# Fitting a minibinder to the loop and helix of an acylphosphatase

This site asks a binder to handle two kinds of chemistry side by side. A glycine-rich loop leads into an arginine, presenting backbone polar groups and a positive charge that give up water when covered. Next to them runs a helix with tyrosine and methionine on its surface, followed by more charged residues. The target is an acylphosphatase from Lactobacillales, and the binder is a 94-residue minibinder.

Target sequence: MRKVKMNVQGRVQGVGFRYTTKMVADRLGIYGTVKNEEDGSVTIEAAGEDEQVESFIKEIKDSPSPAGRVTYLDLQDNPWMDNRTSFDVIY

Starting binder sequence: SIEDLLKQVKKLNNKLLEAAKKKDYETLKKIFRKIIPLLEQIKAQSTDPKYKDLLEDQIVFLKIFSKQNVSVEEAERIRKVVAHPISVLKKKFQ

Backbone model:
Amino acid sequence: MRKVKMNVQGRVQGVGFRYTTKMVADRLGIYGTVKNEEDGSVTIEAAGEDEQVESFIKEIKDSPSPAGRVTYLDLQDNPWMDNRTSFDVIY
Amino acid sequence: SIEDLLKQVKKLNNKLLEAAKKKDYETLKKIFRKIIPLLEQIKAQSTDPKYKDLLEDQIVFLKIFSKQNVSVEEAERIRKVVAHPISVLKKKFQ
Repeated sequence: MRKVKMNVQGRVQGVGFRYTTKMVADRLGIYGTVKNEEDGSVTIEAAGEDEQVESFIKEIKDSPSPAGRVTYLDLQDNPWMDNRTSFDVIY
Repeated sequence: SIEDLLKQVKKLNNKLLEAAKKKDYETLKKIFRKIIPLLEQIKAQSTDPKYKDLLEDQIVFLKIFSKQNVSVEEAERIRKVVAHPISVLKKKFQ
């Protein structure tokens, strides 16, 4: 199981990004969270099978919302991530 | 009241999957178009900026899908997405 944390920048708040991200995560079998940050970025914590996590990162880079645009994505390993059984939008 | 609005959203949301199973795309679009103004009213009455932010994101999300035919799989996932703000608001008013 691969565990990653992403900080995503661009036009990613107020554009349906978090909920379209959840749609993608649920389709790919990804667990974790997505939340808006006060600086205008979005933080995603994601865990799943290696191939599915790779596909998830690709879809996030291309913005799951047609109303959004990703201009920068910071990716880090996140081995300390809590085990989860769902992917949730949090605040 | 926000609680009455949430009940209406939940009722409409529960109809999504059955309309999708019947491939009744016009009913699906009507359901989305009815949910959207209810969420806008809930947002207008909400005082918590974080919850207003979640509702705005969800409103844009639903507007995207209100303009297209959705599959049964998509409808199931959308139903779960819509249920999330309902659950969050209920906890705040308990």

The binder meets the target with its helices 3 and 4. All the structures and binding outcomes here come from prediction, and none has been measured. Each design makes one mutation in the binder and is compared with the parent sequence, meaning the best one so far.

## 1. F65M

Phe65, on binder helix 3, rests against the target's Met23. Swapping it for methionine is predicted to be harmless. Met65 keeps no consistent contact with the target, which suggests that the phenylalanine's contact contributes little. With no gain, the parent sequence stays.

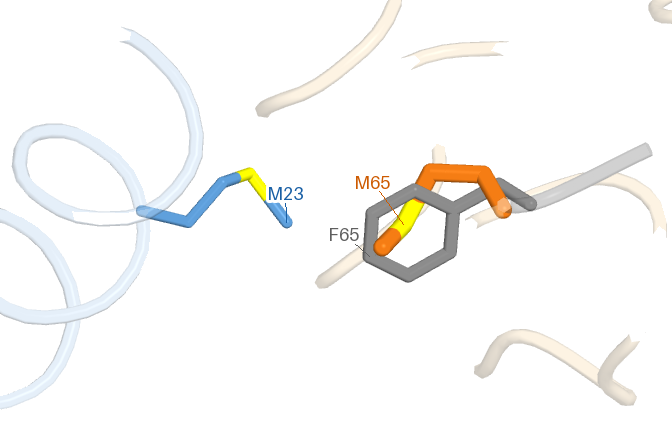
F65M beside target Met23, with the old side chain in gray, the new one in orange and the target in blue. Dashes in these pictures mark polar contacts in a single prediction; the text goes by what most predictions agree on, which may be fewer bonds.

## 2. L54H

Leu54, also on helix 3, lies against target Tyr91. With histidine here, binding is expected to be about the same. His54 keeps that contact and adds a hydrogen bond to target Tyr19, perhaps only repaying the cost of taking a polar ring out of water. Leucine stays.

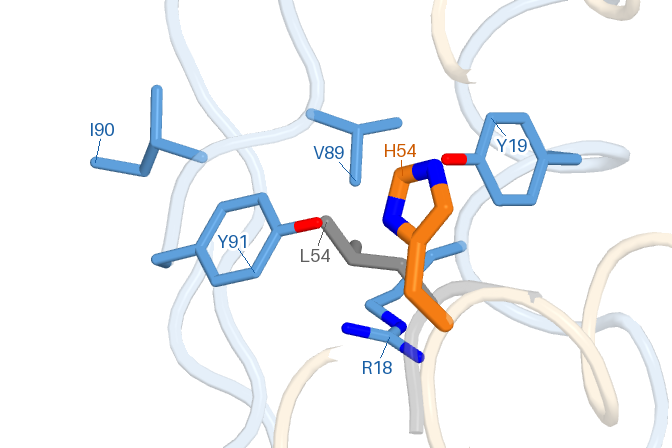
L54H with target Arg18, Tyr19, Val89, Ile90 and Tyr91.

## 3. I78Y

Ile78 reaches target Met23 from binder helix 4. The tyrosine variant is expected to be a weaker binder. Its complex cannot be modelled with confidence, so there are no new contacts to read. A long, flat ring may simply not fit a space shaped around isoleucine.

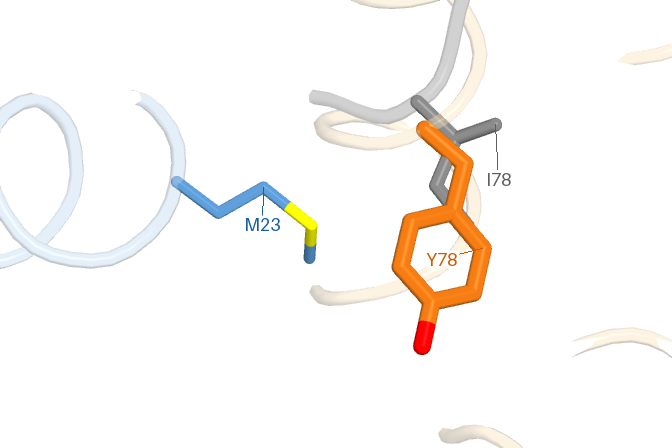
I78Y next to target Met23.

## 4. F61K

From helix 3, Phe61 covers Tyr19, Thr20 and Met23 on the target helix. Lysine is predicted to impair binding severely. No reliable arrangement of the two proteins emerges. The mutation probably costs twice, removing a broad aromatic surface and putting a charge against a largely nonpolar patch.

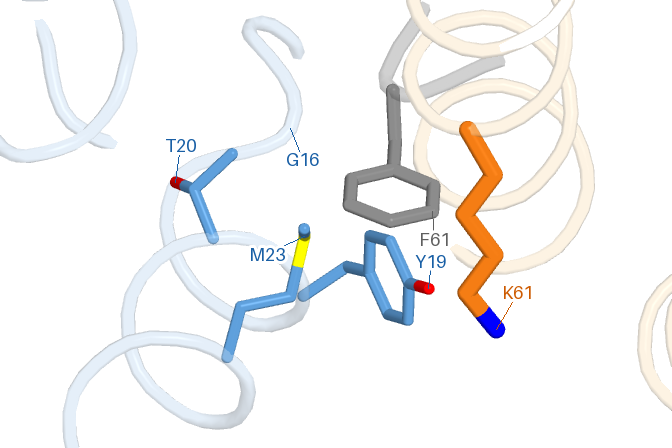
F61K among target Gly16, Tyr19, Thr20 and Met23.

## 5. I64R

Ile64, on helix 3, leans on Pro66 in a target loop. Arginine is expected to hurt. The placement of the binder becomes uncertain, plausibly because a proline ring offers a compact nonpolar surface and little to satisfy a long, charged side chain.

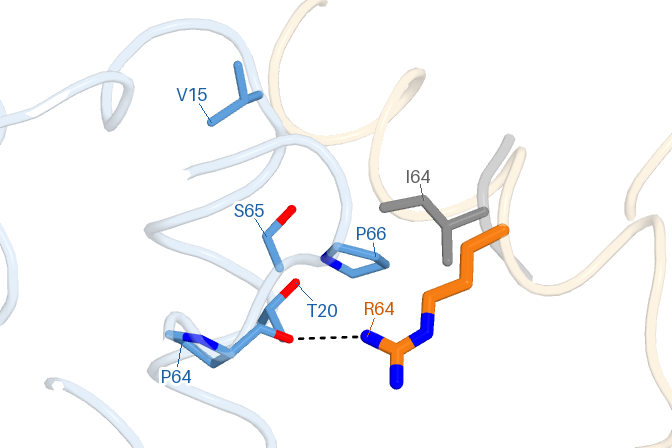
I64R with target Val15, Thr20, Pro64, Ser65 and Pro66.

## 6. E74F

Glu74, on helix 4, touches target Met23. The phenylalanine design is inferior by the score, and its binding geometry is unresolved. Aromatic rings often pair well with methionine, so the cause is unclear. This spot may be too exposed or too awkwardly angled for a rigid ring.

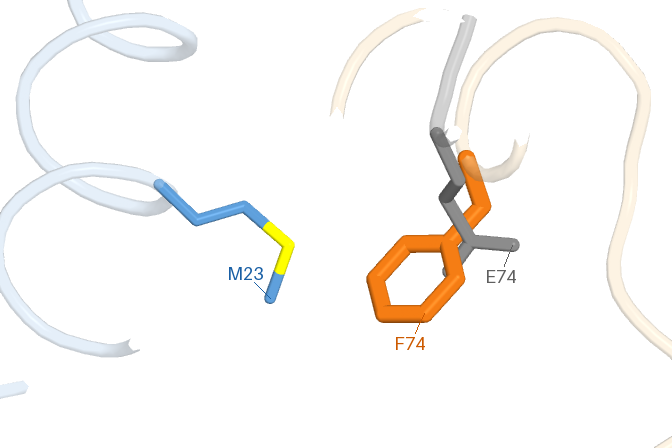
E74F near target Met23.

## 7. V81I

Val81, on helix 4, sits against target Tyr19 and Lys22. Isoleucine is predicted to improve binding. Ile81 keeps both neighbours and also reaches target Met23. The likely reason is that one extra carbon fills a small gap while preserving valine's beta-branched shape. V81I joins the parent sequence.

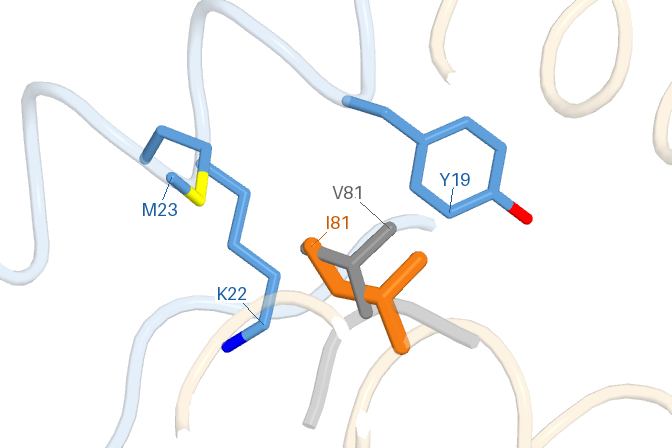
V81I against target Tyr19, Lys22 and Met23.

## 8. V60D

Val60, on helix 3, nestles against Val15 and Gly16 of the target loop. With aspartate, the design is expected to be a much weaker binder. The model finds no dependable way to seat it. A carboxylate here would probably lose water against a nonpolar surface, and might also repel the binder's own Asp57, one helical turn away.

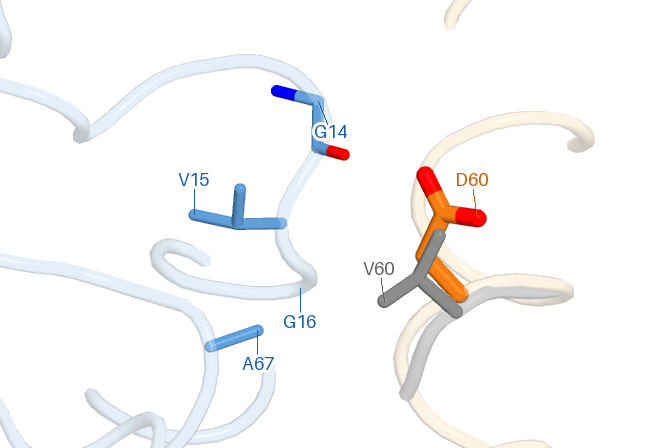
V60D beside target Gly14, Val15, Gly16 and Ala67.

## 9. D53T

Asp53, on helix 3, forms a salt bridge and a backbone hydrogen bond with target Arg18, and hydrogen bonds to target Asn36. Threonine is predicted to be very harmful.

Thr53 only grazes those residues. Elsewhere, binder Asp57 loses its hydrogen bond to the Arg18 backbone, and binder Val60 loses contact with target Gly16. The carboxylate therefore seems to hold this stretch of helix in position, which a neutral hydroxyl cannot do.

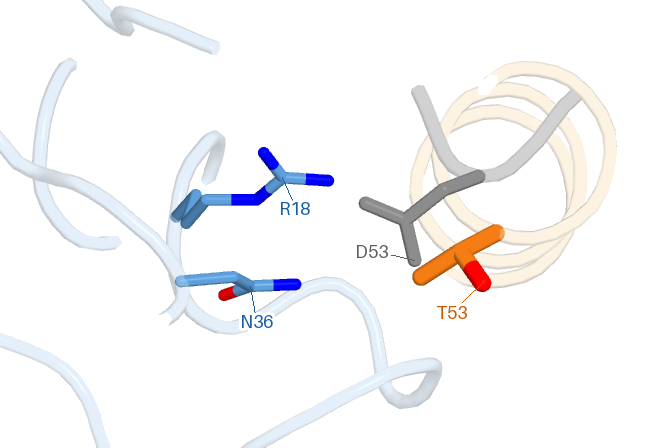
D53T with target Arg18 and Asn36.

## 10. F61M

Phe61 spans target Tyr19, Thr20 and Met23, and methionine offers a nonpolar but flexible replacement. This design is far inferior by the score. Met61 retains only Tyr19. Together with the lysine result, that suggests the position needs the breadth of a ring as well as hydrophobicity.

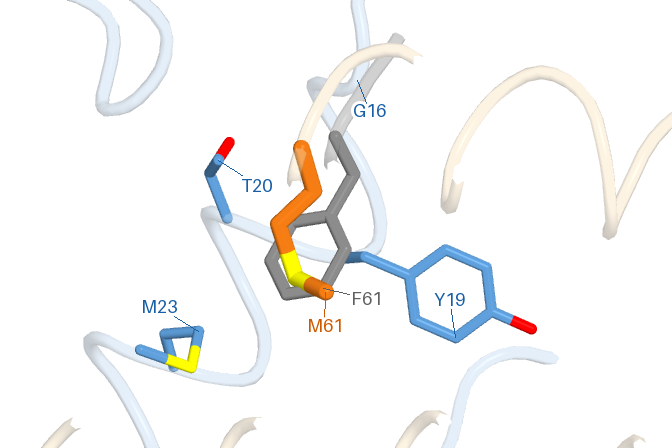
F61M facing target Gly16, Tyr19, Thr20 and Met23.

## 11. I78L

Here Ile78, in contact with target Met23, becomes its isomer leucine. The mutation is expected to hurt badly. Leu78 still touches Met23, but binder Val60, on the other helix, loses target Gly16. Moving the branch point may shift how the binder's helices fit together, though the contacts do not fully explain so large a drop.

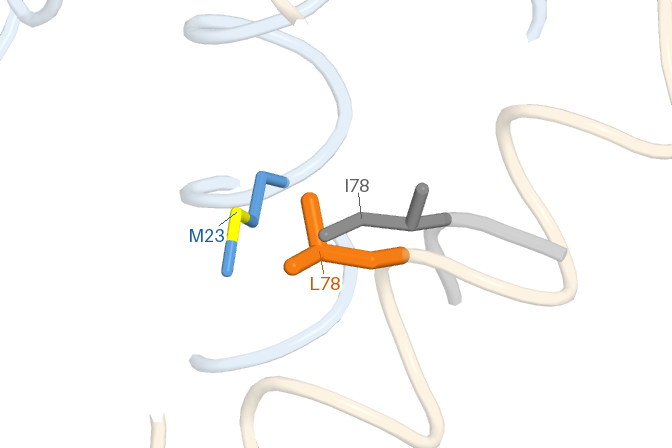
I78L alongside target Met23.

## 12. D57A

Asp57, on helix 3, hydrogen bonds to the backbone of target Val15, Gly16 and Arg18, forms a salt bridge with Arg18 and lies against Tyr19. Alanine is predicted to impair binding drastically, and no credible complex is obtained.

Acylphosphatases use this loop and arginine to hold their substrate's phosphate. Aspartate probably acts as a substitute anion, accepting hydrogen bonds from backbone NH groups that a methyl group would leave unsatisfied.

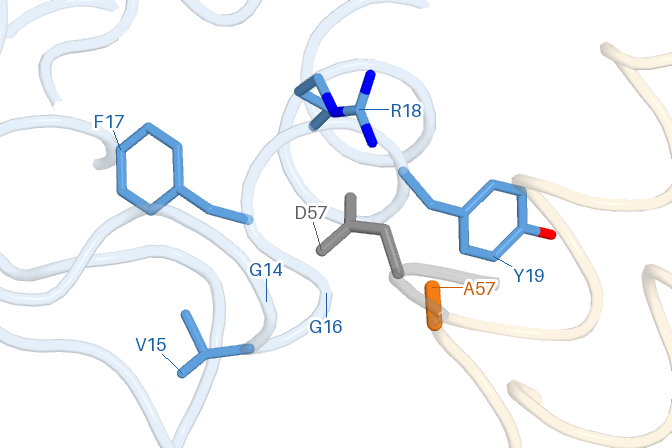
D57A at the target segment from Gly14 to Tyr19.

## 13. I81M

Ile81 contacts target Tyr19, Lys22 and Met23. A much weaker binder is expected with methionine in its place. Met81 keeps Lys22 and Met23 but lets go of Tyr19. Valine and isoleucine both reach that tyrosine, so branching near the backbone appears to matter more than length.

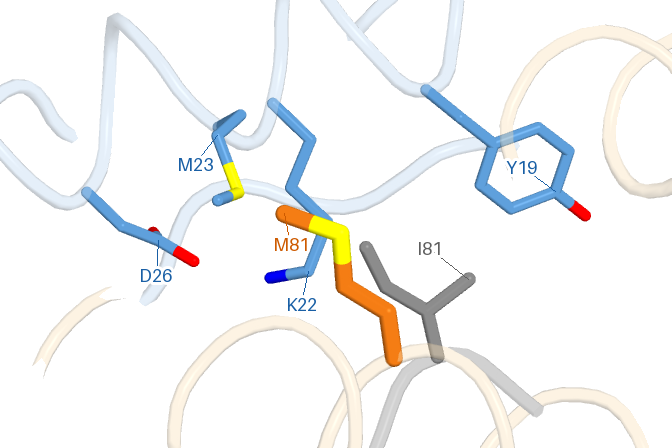
I81M with target Tyr19, Lys22, Met23 and Asp26.

## 14. V60H

Val60 fits against target Val15 and Gly16. Histidine is predicted to be highly harmful, and leaves the binding mode undefined. Like aspartate, it brings polar atoms to a close nonpolar contact, and its ring may also hold the binder away from the loop.

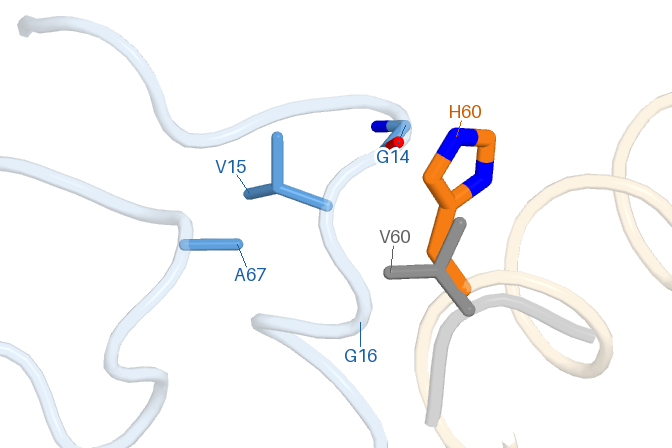
V60H near target Gly14, Val15, Gly16 and Ala67.

## 15. I64W

Ile64, the partner of target Pro66, becomes tryptophan. By the score, the result is greatly inferior. Trp64 still meets Pro66, so the contacts alone do not account for the loss. Since arginine also fares poorly, a reasonable inference is that there is little room here for a large side chain.

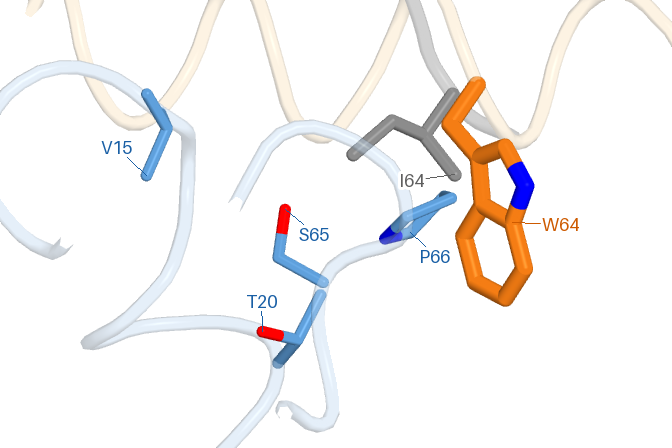
I64W with target Val15, Thr20, Ser65 and Pro66.

## 16. R77Q

Arg77, on helix 4, stretches across target Met23, Asp26 and Arg27. Glutamine is predicted to impair binding. Gln77 touches Met23 and hydrogen bonds to its backbone, but no longer reaches the other two. The new bond apparently does not make up for the shorter reach and, perhaps, the missing positive charge near Asp26.

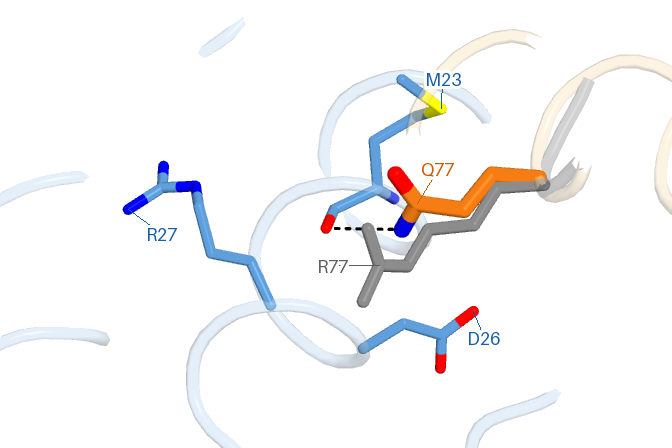
R77Q opposite target Met23, Asp26 and Arg27.

## 17. D57S

Asp57, which ties the target loop backbone and Arg18 to the binder, becomes serine. This is expected to hurt a great deal. As with alanine, the modelled complex is unreliable. Serine can hydrogen bond, but a short, uncharged hydroxyl probably cannot span the loop or balance the arginine.

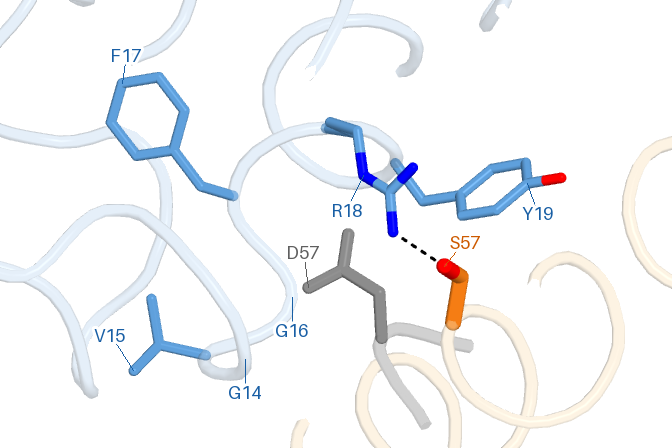
D57S with target Gly14, Val15, Gly16, Phe17, Arg18 and Tyr19.

## 18. F65Y

Phe65 borders target Met23, and tyrosine adds a hydroxyl to its ring. The design is expected to be a stronger binder. Tyr65 touches the same methionine and shows no new hydrogen bond to the target, so the contacts leave the gain unexplained. Given that methionine is tolerated here, this may be an edge position where a ring with a polar tip sits more comfortably. F65Y is carried into the parent sequence.

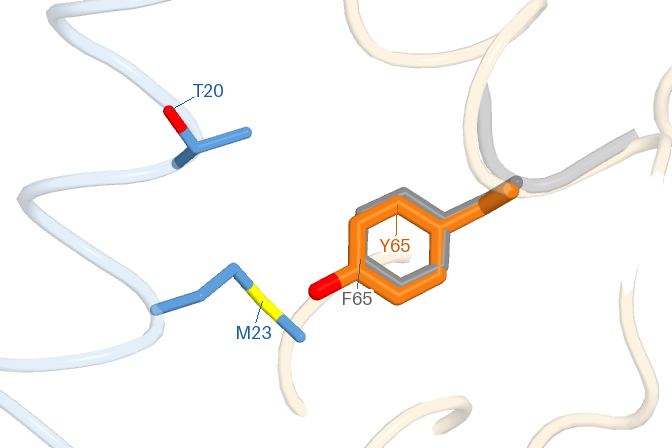
F65Y next to target Thr20 and Met23.

## 19. F61M

Phe61, lying over target Tyr19, Thr20 and Met23, is again changed to methionine, now with Tyr65 one turn away. The mutation is predicted to be very harmful. Met61 touches Tyr19 and Thr20 but misses Met23. Binder Asp53 also loses its hydrogen bond to target Asn36, and binder Asp57 no longer nests against target Arg18. The neighbouring tyrosine does not appear to compensate for the missing ring, which may also steady the polar contacts.

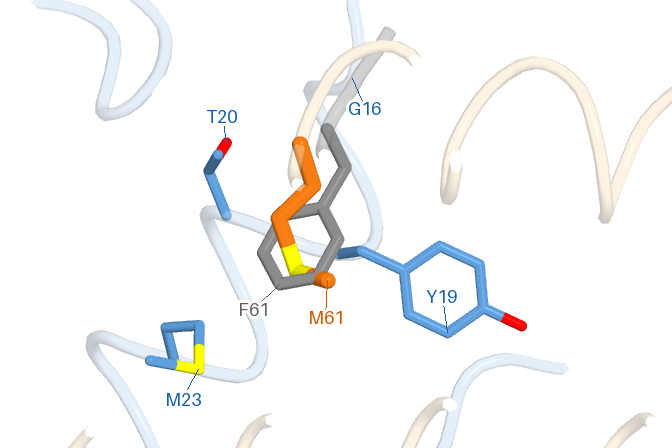
F61M in the Tyr65 background, with target Gly16, Tyr19, Thr20 and Met23.

## The resulting design

The best design carries F65Y/V81I. It is expected to be a much stronger binder than the starting sequence, and its interface is predicted with confidence.

Final binder sequence: SIEDLLKQVKKLNNKLLEAAKKKDYETLKKIFRKIIPLLEQIKAQSTDPKYKDLLEDQIVFLKIYSKQNVSVEEAERIRKIVAHPISVLKKKFQ

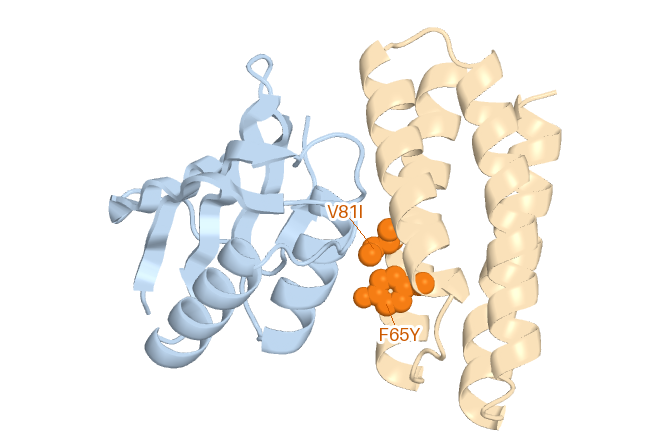
The whole final complex, with the target in pale blue, the binder in pale orange and the mutated side chains as orange spheres.

## What this target wants

The predictions favor a pair of binder carboxylates: Asp57 facing the target's loop backbone and Arg18, and Asp53 bridging Arg18 and Asn36. Small neutral replacements bring large predicted losses at both positions.

Beside that pair, they favor closely fitted nonpolar side chains. Binder Phe61 provides a broad ring over target Tyr19, Thr20 and Met23. Compact, beta-branched residues suit the surrounding spots: Val60 against the target loop, Ile64 against target Pro66, Ile78 against target Met23, and Ile81 across target Tyr19, Lys22 and Met23.

Further out, the models prefer tyrosine at binder position 65, the reach of arginine at 77, and glutamate over phenylalanine at 74. Position 54 accepts either leucine or histidine.

Avoid charges at binder positions 60, 61 and 64, larger rings at 60, 64 and 78, and methionine at 61 or 81. Even the isomer leucine is disfavored at 78. Both predicted gains come from adding a single heavy atom to a side chain while keeping its underlying shape.